# Side-chain substitutions in a minibinder against CheD

The target is the probable chemoreceptor glutamine deamidase CheD from Bacteria division WOR-3.

Target sequence: MESKRVGIGEICVRQGEALLSANGVGSCIVIILYESEKRVGGLAHCLLPTGDNESFKYPKGAIKGMLQRMEKMGADMKQIVAKLVGGASMFSGFKGQKIGERNVIETRRELNDLGIPIVAEDVFGNWGRTIFFNVNNGEVRVRSFQHGEKVL

Starting binder sequence: MEKYSLEELIEILYAMLLHKDPELFGSDNEDEKKYFIKVAEKEIKAINISIEKIEENFDKIYKVLSKEIRSMR

Predicted structure:
């Protein structure tokens, strides 16, 4: 099975037998898009909620980039669903609006504007996560050092 | 270009460090987090408090913070 680690500001789209991962996710938002009929899926690792460029550091740019690549691979754009992971706030003493929350809120807004349903989330909290996305079956596995493992 | 508060910049820097070195920066130790804030605040203030400067100086900031966090262990 092909595997790919997706870094901050990167996106990756694959079809069929592939495992996409993101390590060390704190306040970043990981965005997973999946079309299950063609088994076309993407993972994005976004650092910041909004910006003036089409960089994949931002949800809007990353989602657009993933959708374009998924369409080229034959995904049915109306069948795409999303799963979200991350958006943590790692410092309990901070009192202002938290960047991780902003990342989640902005991502939800963009997906809603595009009509893409969010079918699962593991967001917020105060711990780091590692994500594994199996494109072949759509399974998203989320590990954390002190918070165990989830399947989305 | 969007402006971020000092607290937001510290969290953004931590996100980059956690991705770079999750074994070192993935600790739940509250004393380490408090010390991280102190050192990170100093580093961010020295470079004019912007995302662009953090990115430009990331390797240097990583070296400082990794040394300081390791010294607590």
């Amino acid at each position: 099975m092909e595997s790919k680690r997706v870094g901050i500001g990167e996106i990756c789209v694959r079809q069929g037998e592939a495992l996409l991962s993101a390590n060390g996710v704190g306040s970043c938002i990981v965005i997973i898009l999946y079309e299950s009929e063609k088994r076309v899926g993407g993972l994005a690792h976004c650092l910041l909620p909004t910006g003036d460029n089409e960089s994949f550091k931002y949800p809007k740019g990353a989602i657009k980039g993933m959708l374009q690549r998924m369409e080229k691979m034959g995904a049915d754009m109306k069948q795409i669903v999303a799963k979200l992971v991350g958006g943590a706030s790692m410092f309990s003493g901070f009192k202002g609006q938290k960047i991780g929350e902003r990342n989640v809120i902005e991502t939800r807004r963009e997906l809603n504007d595009l009509g893409i349903p969010i079918v699962a989330e593991d967001v917020f909290g105060n711990w780091g996560r590692t994500i594994f996305f199996n494109v072949n079956n759509g399974e998203v596995r989320v590990r954390s050092f002190q918070h165990g493992e989830k399947v989305l | 270009m969007e402006k971020y508060s000092l607290e937001e910049l510290i969290e953004i820097l931590y996100a980059m460090l956690l991705h770079k070195d999750p074994e070192l920066f993935g600790s739940d130790n509250e004393d380490e987090k408090k010390y991280f804030i102190k050192v990170a605040e100093k580093e961010i203030k020295a470079i004019n408090i912007s995302i662009e400067k953090i990115e430009e100086n990331f390797d240097k900031i990583y070296k400082v913070l990794s040394k300081e966090i390791r010294s607590m262990r």

All structures and effects on binding described here come from computation, not from experiment.

## Step 1: E8->Q

With E8->Q, in the binder's first helix, computed binding is essentially unchanged. E8 forms a salt bridge with target R102, whereas the neutral Q8 hydrogen-bonds to the backbone of target Q97 and lies against I99, which binder E11 stops touching. The old and new interactions appear to be of similar worth, and the starting sequence remains the working design.

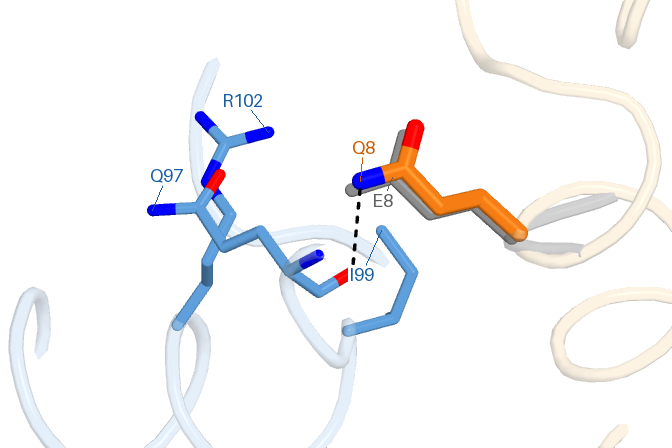
E8->Q beside target Q97, I99 and R102, with the old side chain in gray, the new one in orange and target residues in blue. Only one of the repeated predictions is pictured each time, with dashes for its possible hydrogen bonds; the text counts only contacts that most of the models share.

## Step 2: Y14->F, A15->S, M16->L and H19->E

These substitutions, all in the first helix, give a poorer predicted binder. F14 keeps the tyrosine's contacts with target M90 and F91, S15 gains hydrogen bonds to target S27, and L16 touches target I8 as well as L47. E19, however, retains only the histidine's contact with target I8, giving up H45 and the hydrogen bonds to the N23 and G24 backbone. Binder D28 also loses its hydrogen bond to target Q146. The cost cannot be assigned to one substitution, and the set is dropped.

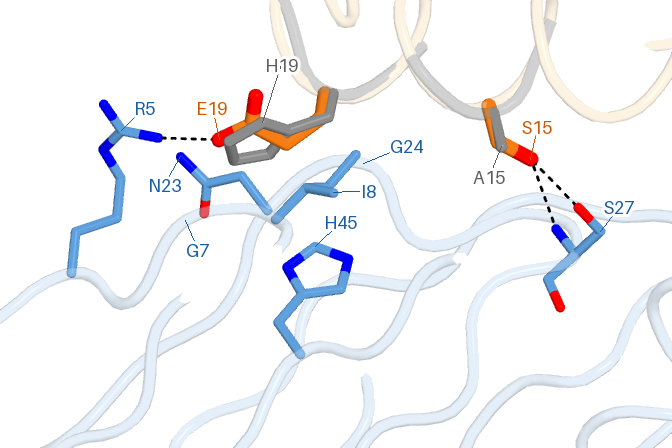
H19->E and A15->S with target I8, N23, G24, S27 and H45.

## Step 3: A15->E

Computed binding goes down sharply with A15->E. The alanine only grazes target I8, G24, S27, C28 and L47. The glutamate presses into this patch and hydrogen-bonds to the target backbone from G26 to C28, but binder I10 loses target F91 and binder E11 loses its packing against S89 and M90. A long, charged side chain probably fits here only by shifting the helix, so A15 stays.

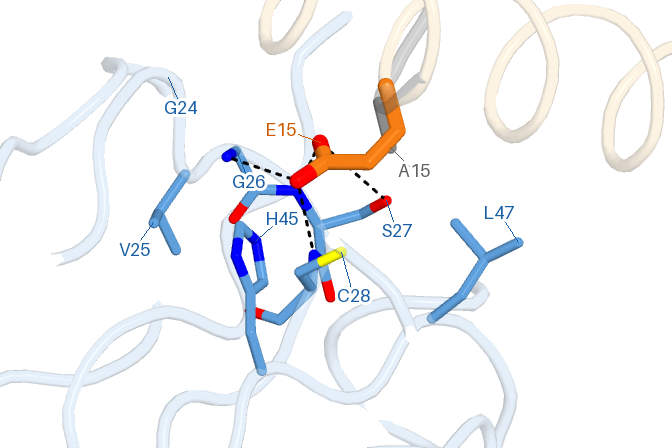
A15->E with target G26, S27, C28 and L47.

## Step 4: E2->D, E7->R, E30->Q and I51->V

This combination leaves computed binding about level and is not adopted. The shorter D2 loses the hydrogen bond to target T50 and the salt bridge with R102. R7 still rests on target F94 but lacks the glutamate's hydrogen bonds to the K95 and G96 backbone, and binder D28 loses its bond to target Q146. Q30, like E30, only brushes target S92, while V51 makes firmer contact with target L48. Gains and losses may be cancelling.

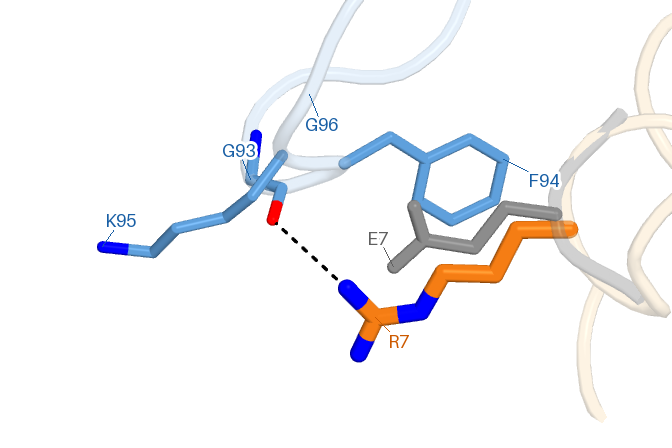
E7->R with target F94, K95 and G96.

## Step 5: H19->S

H19->S makes no clear difference to computed binding. Serine gives up the contact with target H45 and the hydrogen bond to N23, but still touches target I8, which binder M16 now also reaches. The backbone-to-backbone hydrogen bond with target G24 survives. The imidazole ring thus seems dispensable, although the working design keeps it.

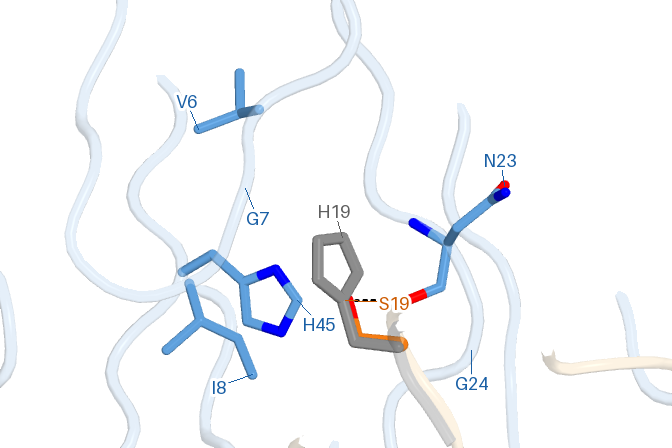
H19->S with target I8, N23, G24 and H45.

## Step 6: A15->L

A15->L makes a much poorer predicted binder and is discarded. The complex can no longer be modelled with confidence, so no contacts can be assigned to the leucine. Since a charged and a hydrophobic replacement both fare badly, the likely problem is size: the target surface around S27, C28 and L47 seems to leave room for little more than a methyl group.

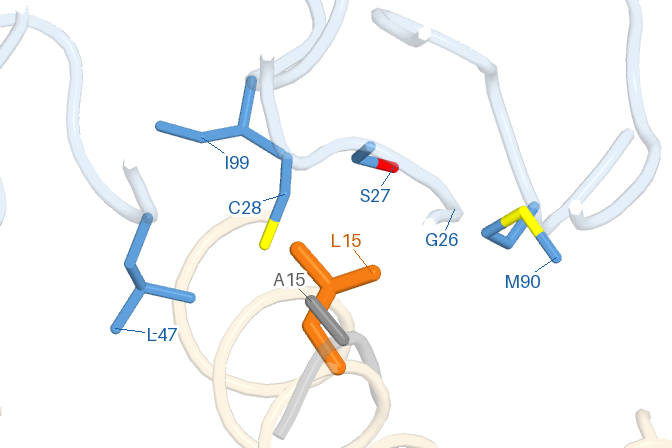
A15->L with target G26, S27, C28 and L47.

## Step 7: E7->K

Reversing a charge with E7->K leaves computed binding much the same, and E7 is retained. Lysine keeps the contact with target F94 and loses the hydrogen bonds to the K95 and G96 backbone, while contact with target I99 passes from binder E11 to E8. As with arginine in step 4, this suggests that neither those bonds nor the negative charge is essential.

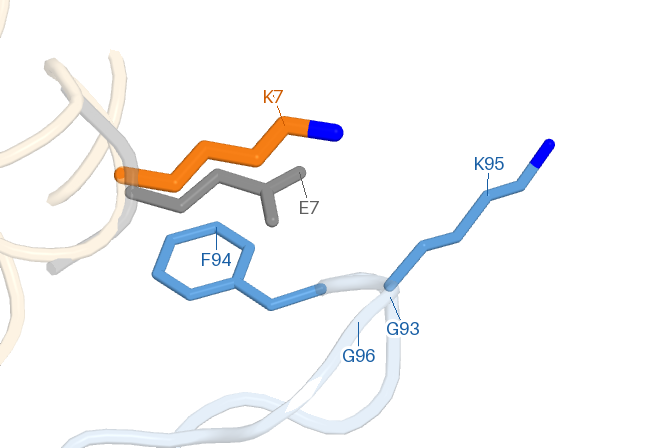
E7->K with target F94, K95 and G96.

## Step 8: I12->T, Y14->S, H19->K and E55->Q

Together these substitutions send computed binding steeply down, and none is kept. T12 holds target L47 and L48 but no longer reaches I99, and S14 touches target F91 but not M90. K19 loses target H45 and N23, and Q55, in the third helix, cannot form the salt bridge with target K57. A new contact between binder F25 and target F91 does not compensate. Placing small polar residues against hydrophobic target side chains is a plausible cause, though it is not tested separately.

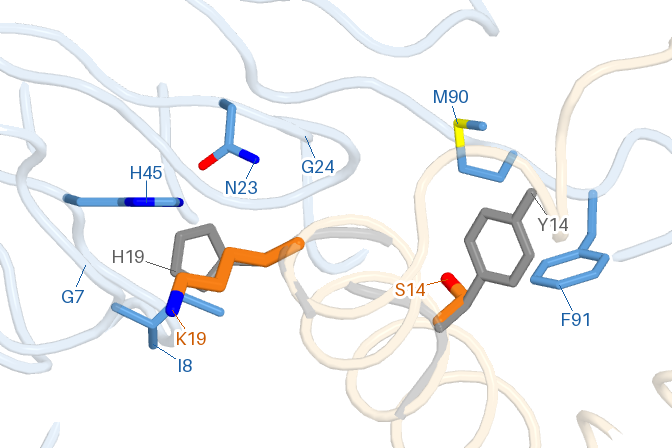
H19->K and Y14->S with target I8, G24, H45, M90 and F91.

## Step 9: E7->A, H19->I, D28->Q and E30->D

The variant carrying these substitutions is a poorer predicted binder and is set aside. A7 touches target F94 without the former hydrogen bonds. I19 lies against target I8 and H45 but bonds to neither N23 nor G24. Q28, in a binder loop, lets go of target Q146, and D30 loses a marginal contact with target S92. Several modest polar losses may add up here.

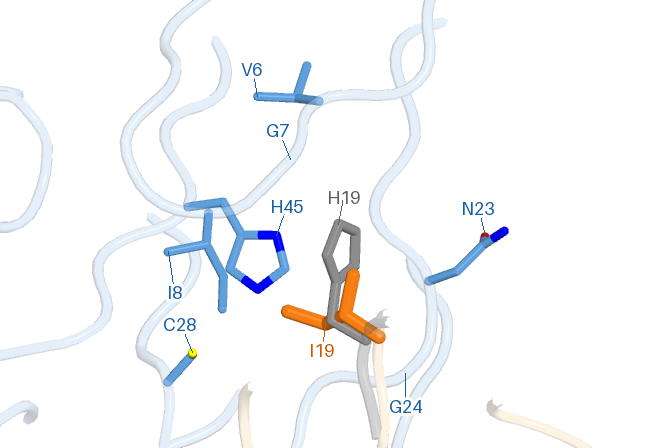
H19->I with target I8, N23, G24 and H45.

## Step 10: M1->Y, E11->Y, P22->E and D28->N

Computed binding goes down by a large margin with this set, which is rejected. E11 fits among target S27, S89, M90, F91 and I99 and hydrogen-bonds to the M90 backbone. Y11 instead bonds to the backbone of target F91 and contacts F91, F94 and I99, while binder I10 loses target F91 and binder I12 loses I99. Y1 makes no lasting contact, E22 gains target G24 and T130, and N28 preserves the interactions with target Q146. The bulky ring at position 11 is the likeliest cause, but it is not isolated.

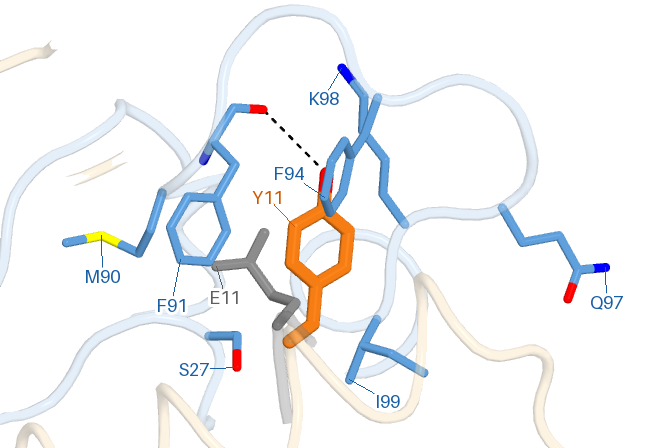
E11->Y with target S27, M90, F91, F94 and I99.

## Step 11: E8->S, I10->K, L18->A and F36->Y

The result of these changes is a far poorer predicted binder, so the working design stands. S8 trades target R102 for Q97 and I99, as glutamine does, and Y36 stays on target F91. K10 keeps target F94 but loses F91, and A18 keeps target G24 but loses V25. Binder H19 also loses its hydrogen bonds to target N23 and G24. Thinner hydrophobic packing at both ends of the first helix may be responsible.

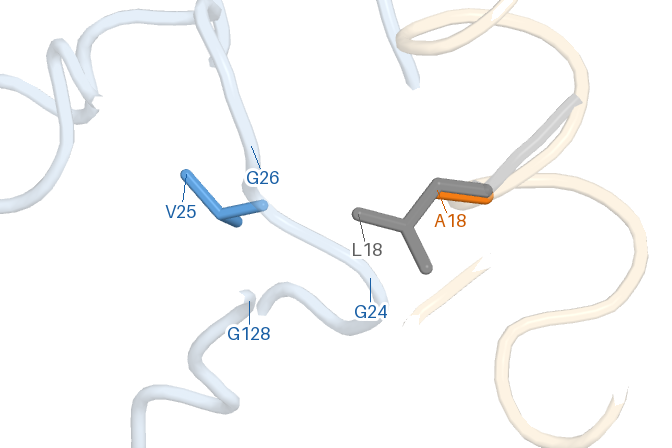
L18->A with target G24, V25 and G26.

## Step 12: M1->P, I12->L, L18->F and K33->F

Computed binding goes down with this group, and it is not carried forward. P1 stays clear of the target, and L12 matches the isoleucine's contacts. F18 spreads beyond target G24 and V25 to G26 and G128. F33, in the second helix, stays on target F91 but cannot donate the lysine's hydrogen bond to the M90 backbone. Binder E11 shifts from target S27 toward F94 and K98, and binder I10 loses target F91, so the added aromatic surface may come at the expense of the existing fit.

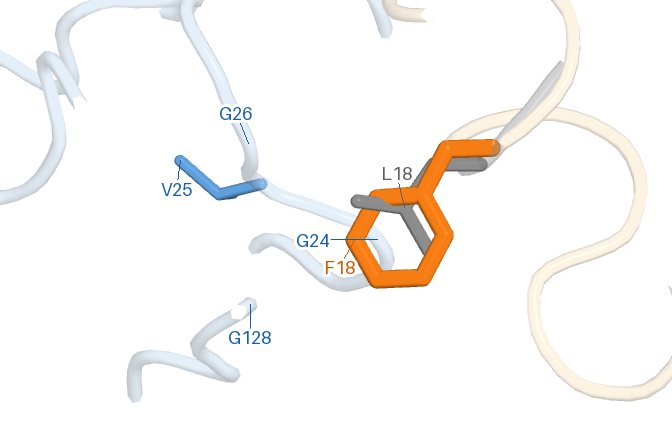
L18->F with target G24, V25, G26 and G128.

## Step 13: I51->V

On its own, I51->V gives a better predicted binder and enters the working design. The isoleucine, in the third helix, scarcely meets target L48, whereas valine settles against it. Removing a methyl group may allow closer hydrophobic packing. The same substitution appears in step 4, where the accompanying changes may mask its benefit.

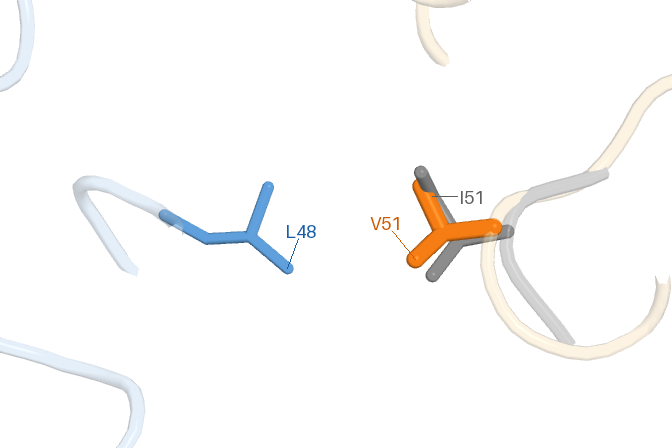
I51->V with target L48.

## Step 14: H19->S

Repeated with V51 in place, H19->S again leaves computed binding about where it was. Serine loses target H45 but keeps I8, and this time the hydrogen bonds to both N23 and G24 persist. The contact with target H45 appears to contribute little. With no clear gain, H19 remains.

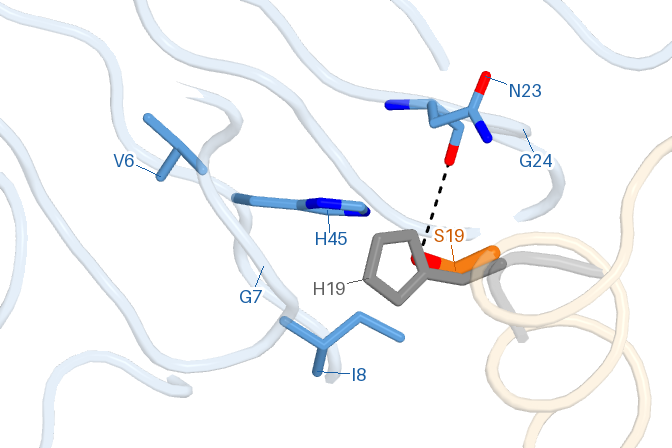
H19->S with target I8, N23, G24 and H45.

## Step 15: E8->Q, H19->S, N29->S and I47->V

Computed binding goes up with these substitutions, and all four join the working design. Q8 exchanges the salt bridge with target R102 for a hydrogen bond to the Q97 backbone, and takes over target I99 from binder E11. S19 keeps target I8 and the backbone bond with G24, but not H45 or N23. Binder positions 29 and 47 have no stable target contact before or after. Because Q8 and S19 were each neutral alone, the contacts do not explain the gain; a combined effect or a change within the binder is possible.

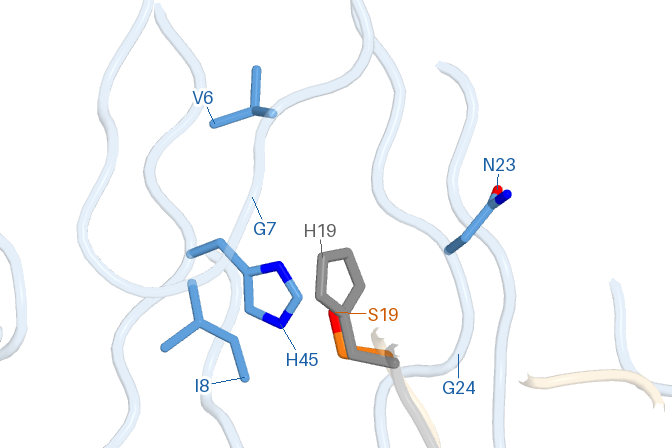
H19->S with target I8, N23, G24 and H45.

## Step 16: Q8->F

With Q8->F, computed binding goes down substantially, and Q8 is kept. The ring contacts target L48 and I99 but cannot hydrogen-bond to Q97. Binder Y4 loses target L48, and binder E2 loses T50 and R102 on the target. The phenylalanine probably crowds out the binder's N-terminal segment, so a new hydrophobic contact displaces established ones.

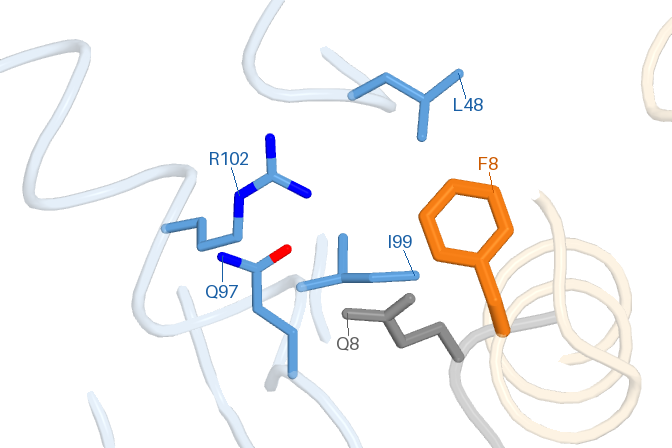
Q8->F with target L48, Q97, I99 and R102.

## Step 17: S19->Y

S19->Y yields neither a better nor a poorer predicted binder, and serine stays. Tyrosine adds contacts with target G7 and H45 while preserving those with I8 and the G24 backbone. Histidine, serine and tyrosine perform similarly here, suggesting that this position has room to spare and gains little from filling it.

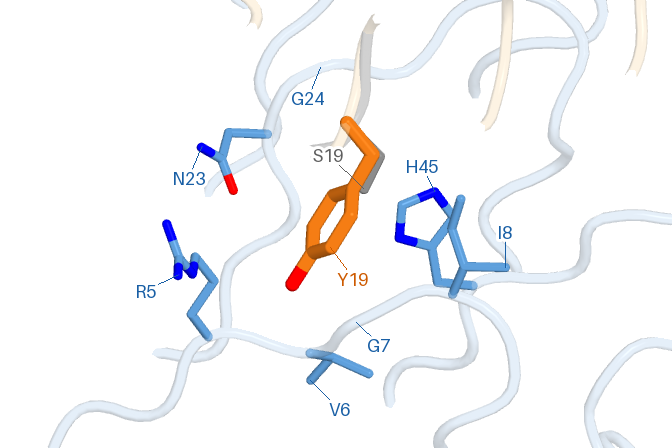
S19->Y with target G7, I8, G24 and H45.

## Step 18: L18->E

Computed binding goes down after L18->E, which is not adopted. Like leucine, the glutamate lies on target G24, and it adds a hydrogen bond to the G26 backbone. Binder K33 gains packing against target M90, but binder S19 loses its backbone bond with target G24 and binder D28 slips off target Q146. The new bond probably does not repay the cost of partly burying a charge and disturbing its neighbours.

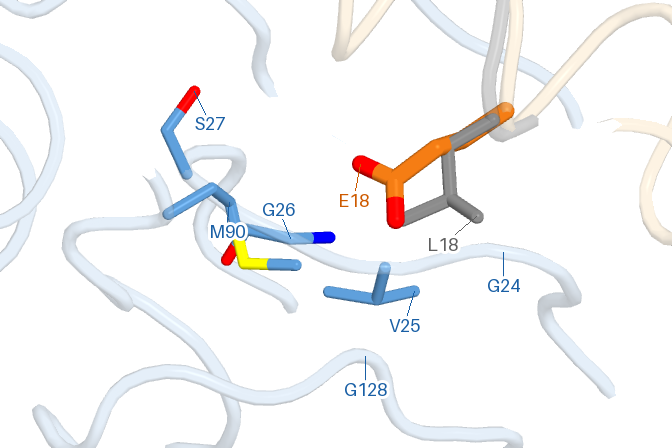
L18->E with target G24, V25 and G26.

## Step 19: E2->L, E7->K, E11->M and Y14->K

These substitutions produce a much poorer predicted binder and are dropped. L2 loses target T50 and R102, K7 lies along target F94 and Q97 without backbone bonds, and K14 still touches target M90 and F91. M11 leaves target S27, S89 and M90 for F94, Q97 and I99, keeping only F91. Neither it nor binder K33 now hydrogen-bonds to the target M90 backbone, and binder Q8 loses its bond to target Q97. As in step 10, losing E11 is a plausible but unisolated cause.

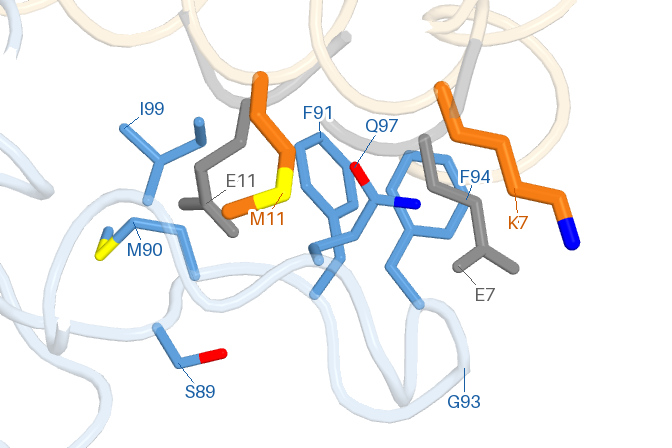
E11->M and E7->K with target S89, M90, F91, F94, Q97 and I99.

## The final design

The best design overall is the one from step 15, carrying E8->Q, H19->S, N29->S, I47->V and I51->V. It is a far better predicted binder than the starting sequence, and its interface is modelled with confidence.

Final binder sequence: MEKYSLEQLIEILYAMLLSKDPELFGSDSEDEKKYFIKVAEKEIKAVNISVEKIEENFDKIYKVLSKEIRSMR

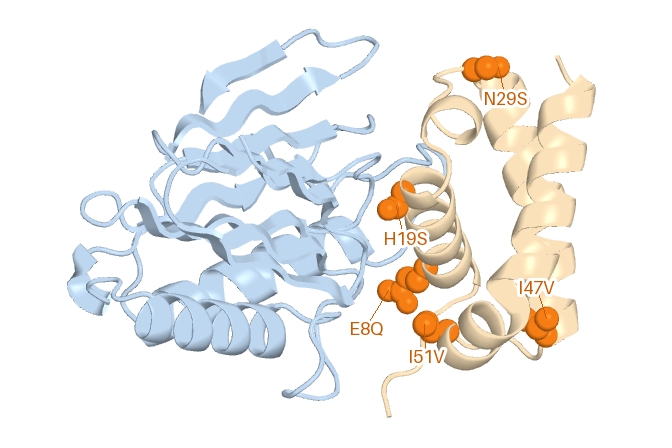
The whole final complex, with the target in pale blue, the binder in pale orange and side chains that differ from the start as orange spheres.

## What the predictions favor against CheD

The predictions favor a first helix that fits closely between the target's loops, with hydrophobic support on both sides. Binder I10, Y14, F36 and I37 cover the patch formed by target M90, F91 and F94. Binder Y4, I12, M16 and V51 cover the one formed by target L47, L48 and I99, with valine preferred to isoleucine at 51.

Binder position 15 needs a very small side chain, with alanine the best tested. Position 18 does best with leucine against target G24, and position 8 suits glutamine or glutamate. Binder E11 and K33, which hydrogen-bond to the target M90 backbone, are worth retaining, although the evidence comes only from combined substitutions. Binder positions 7 and 19 are more permissive, accepting glutamate or lysine and histidine, serine or tyrosine, respectively.

The changes to avoid are bulk at binder position 15, phenylalanine at 8, a negative charge at 18 and, less certainly, polar replacements for the hydrophobic residues of the first helix. An added contact or hydrogen bond tends to lower predicted binding when it pulls neighbouring residues away from the target.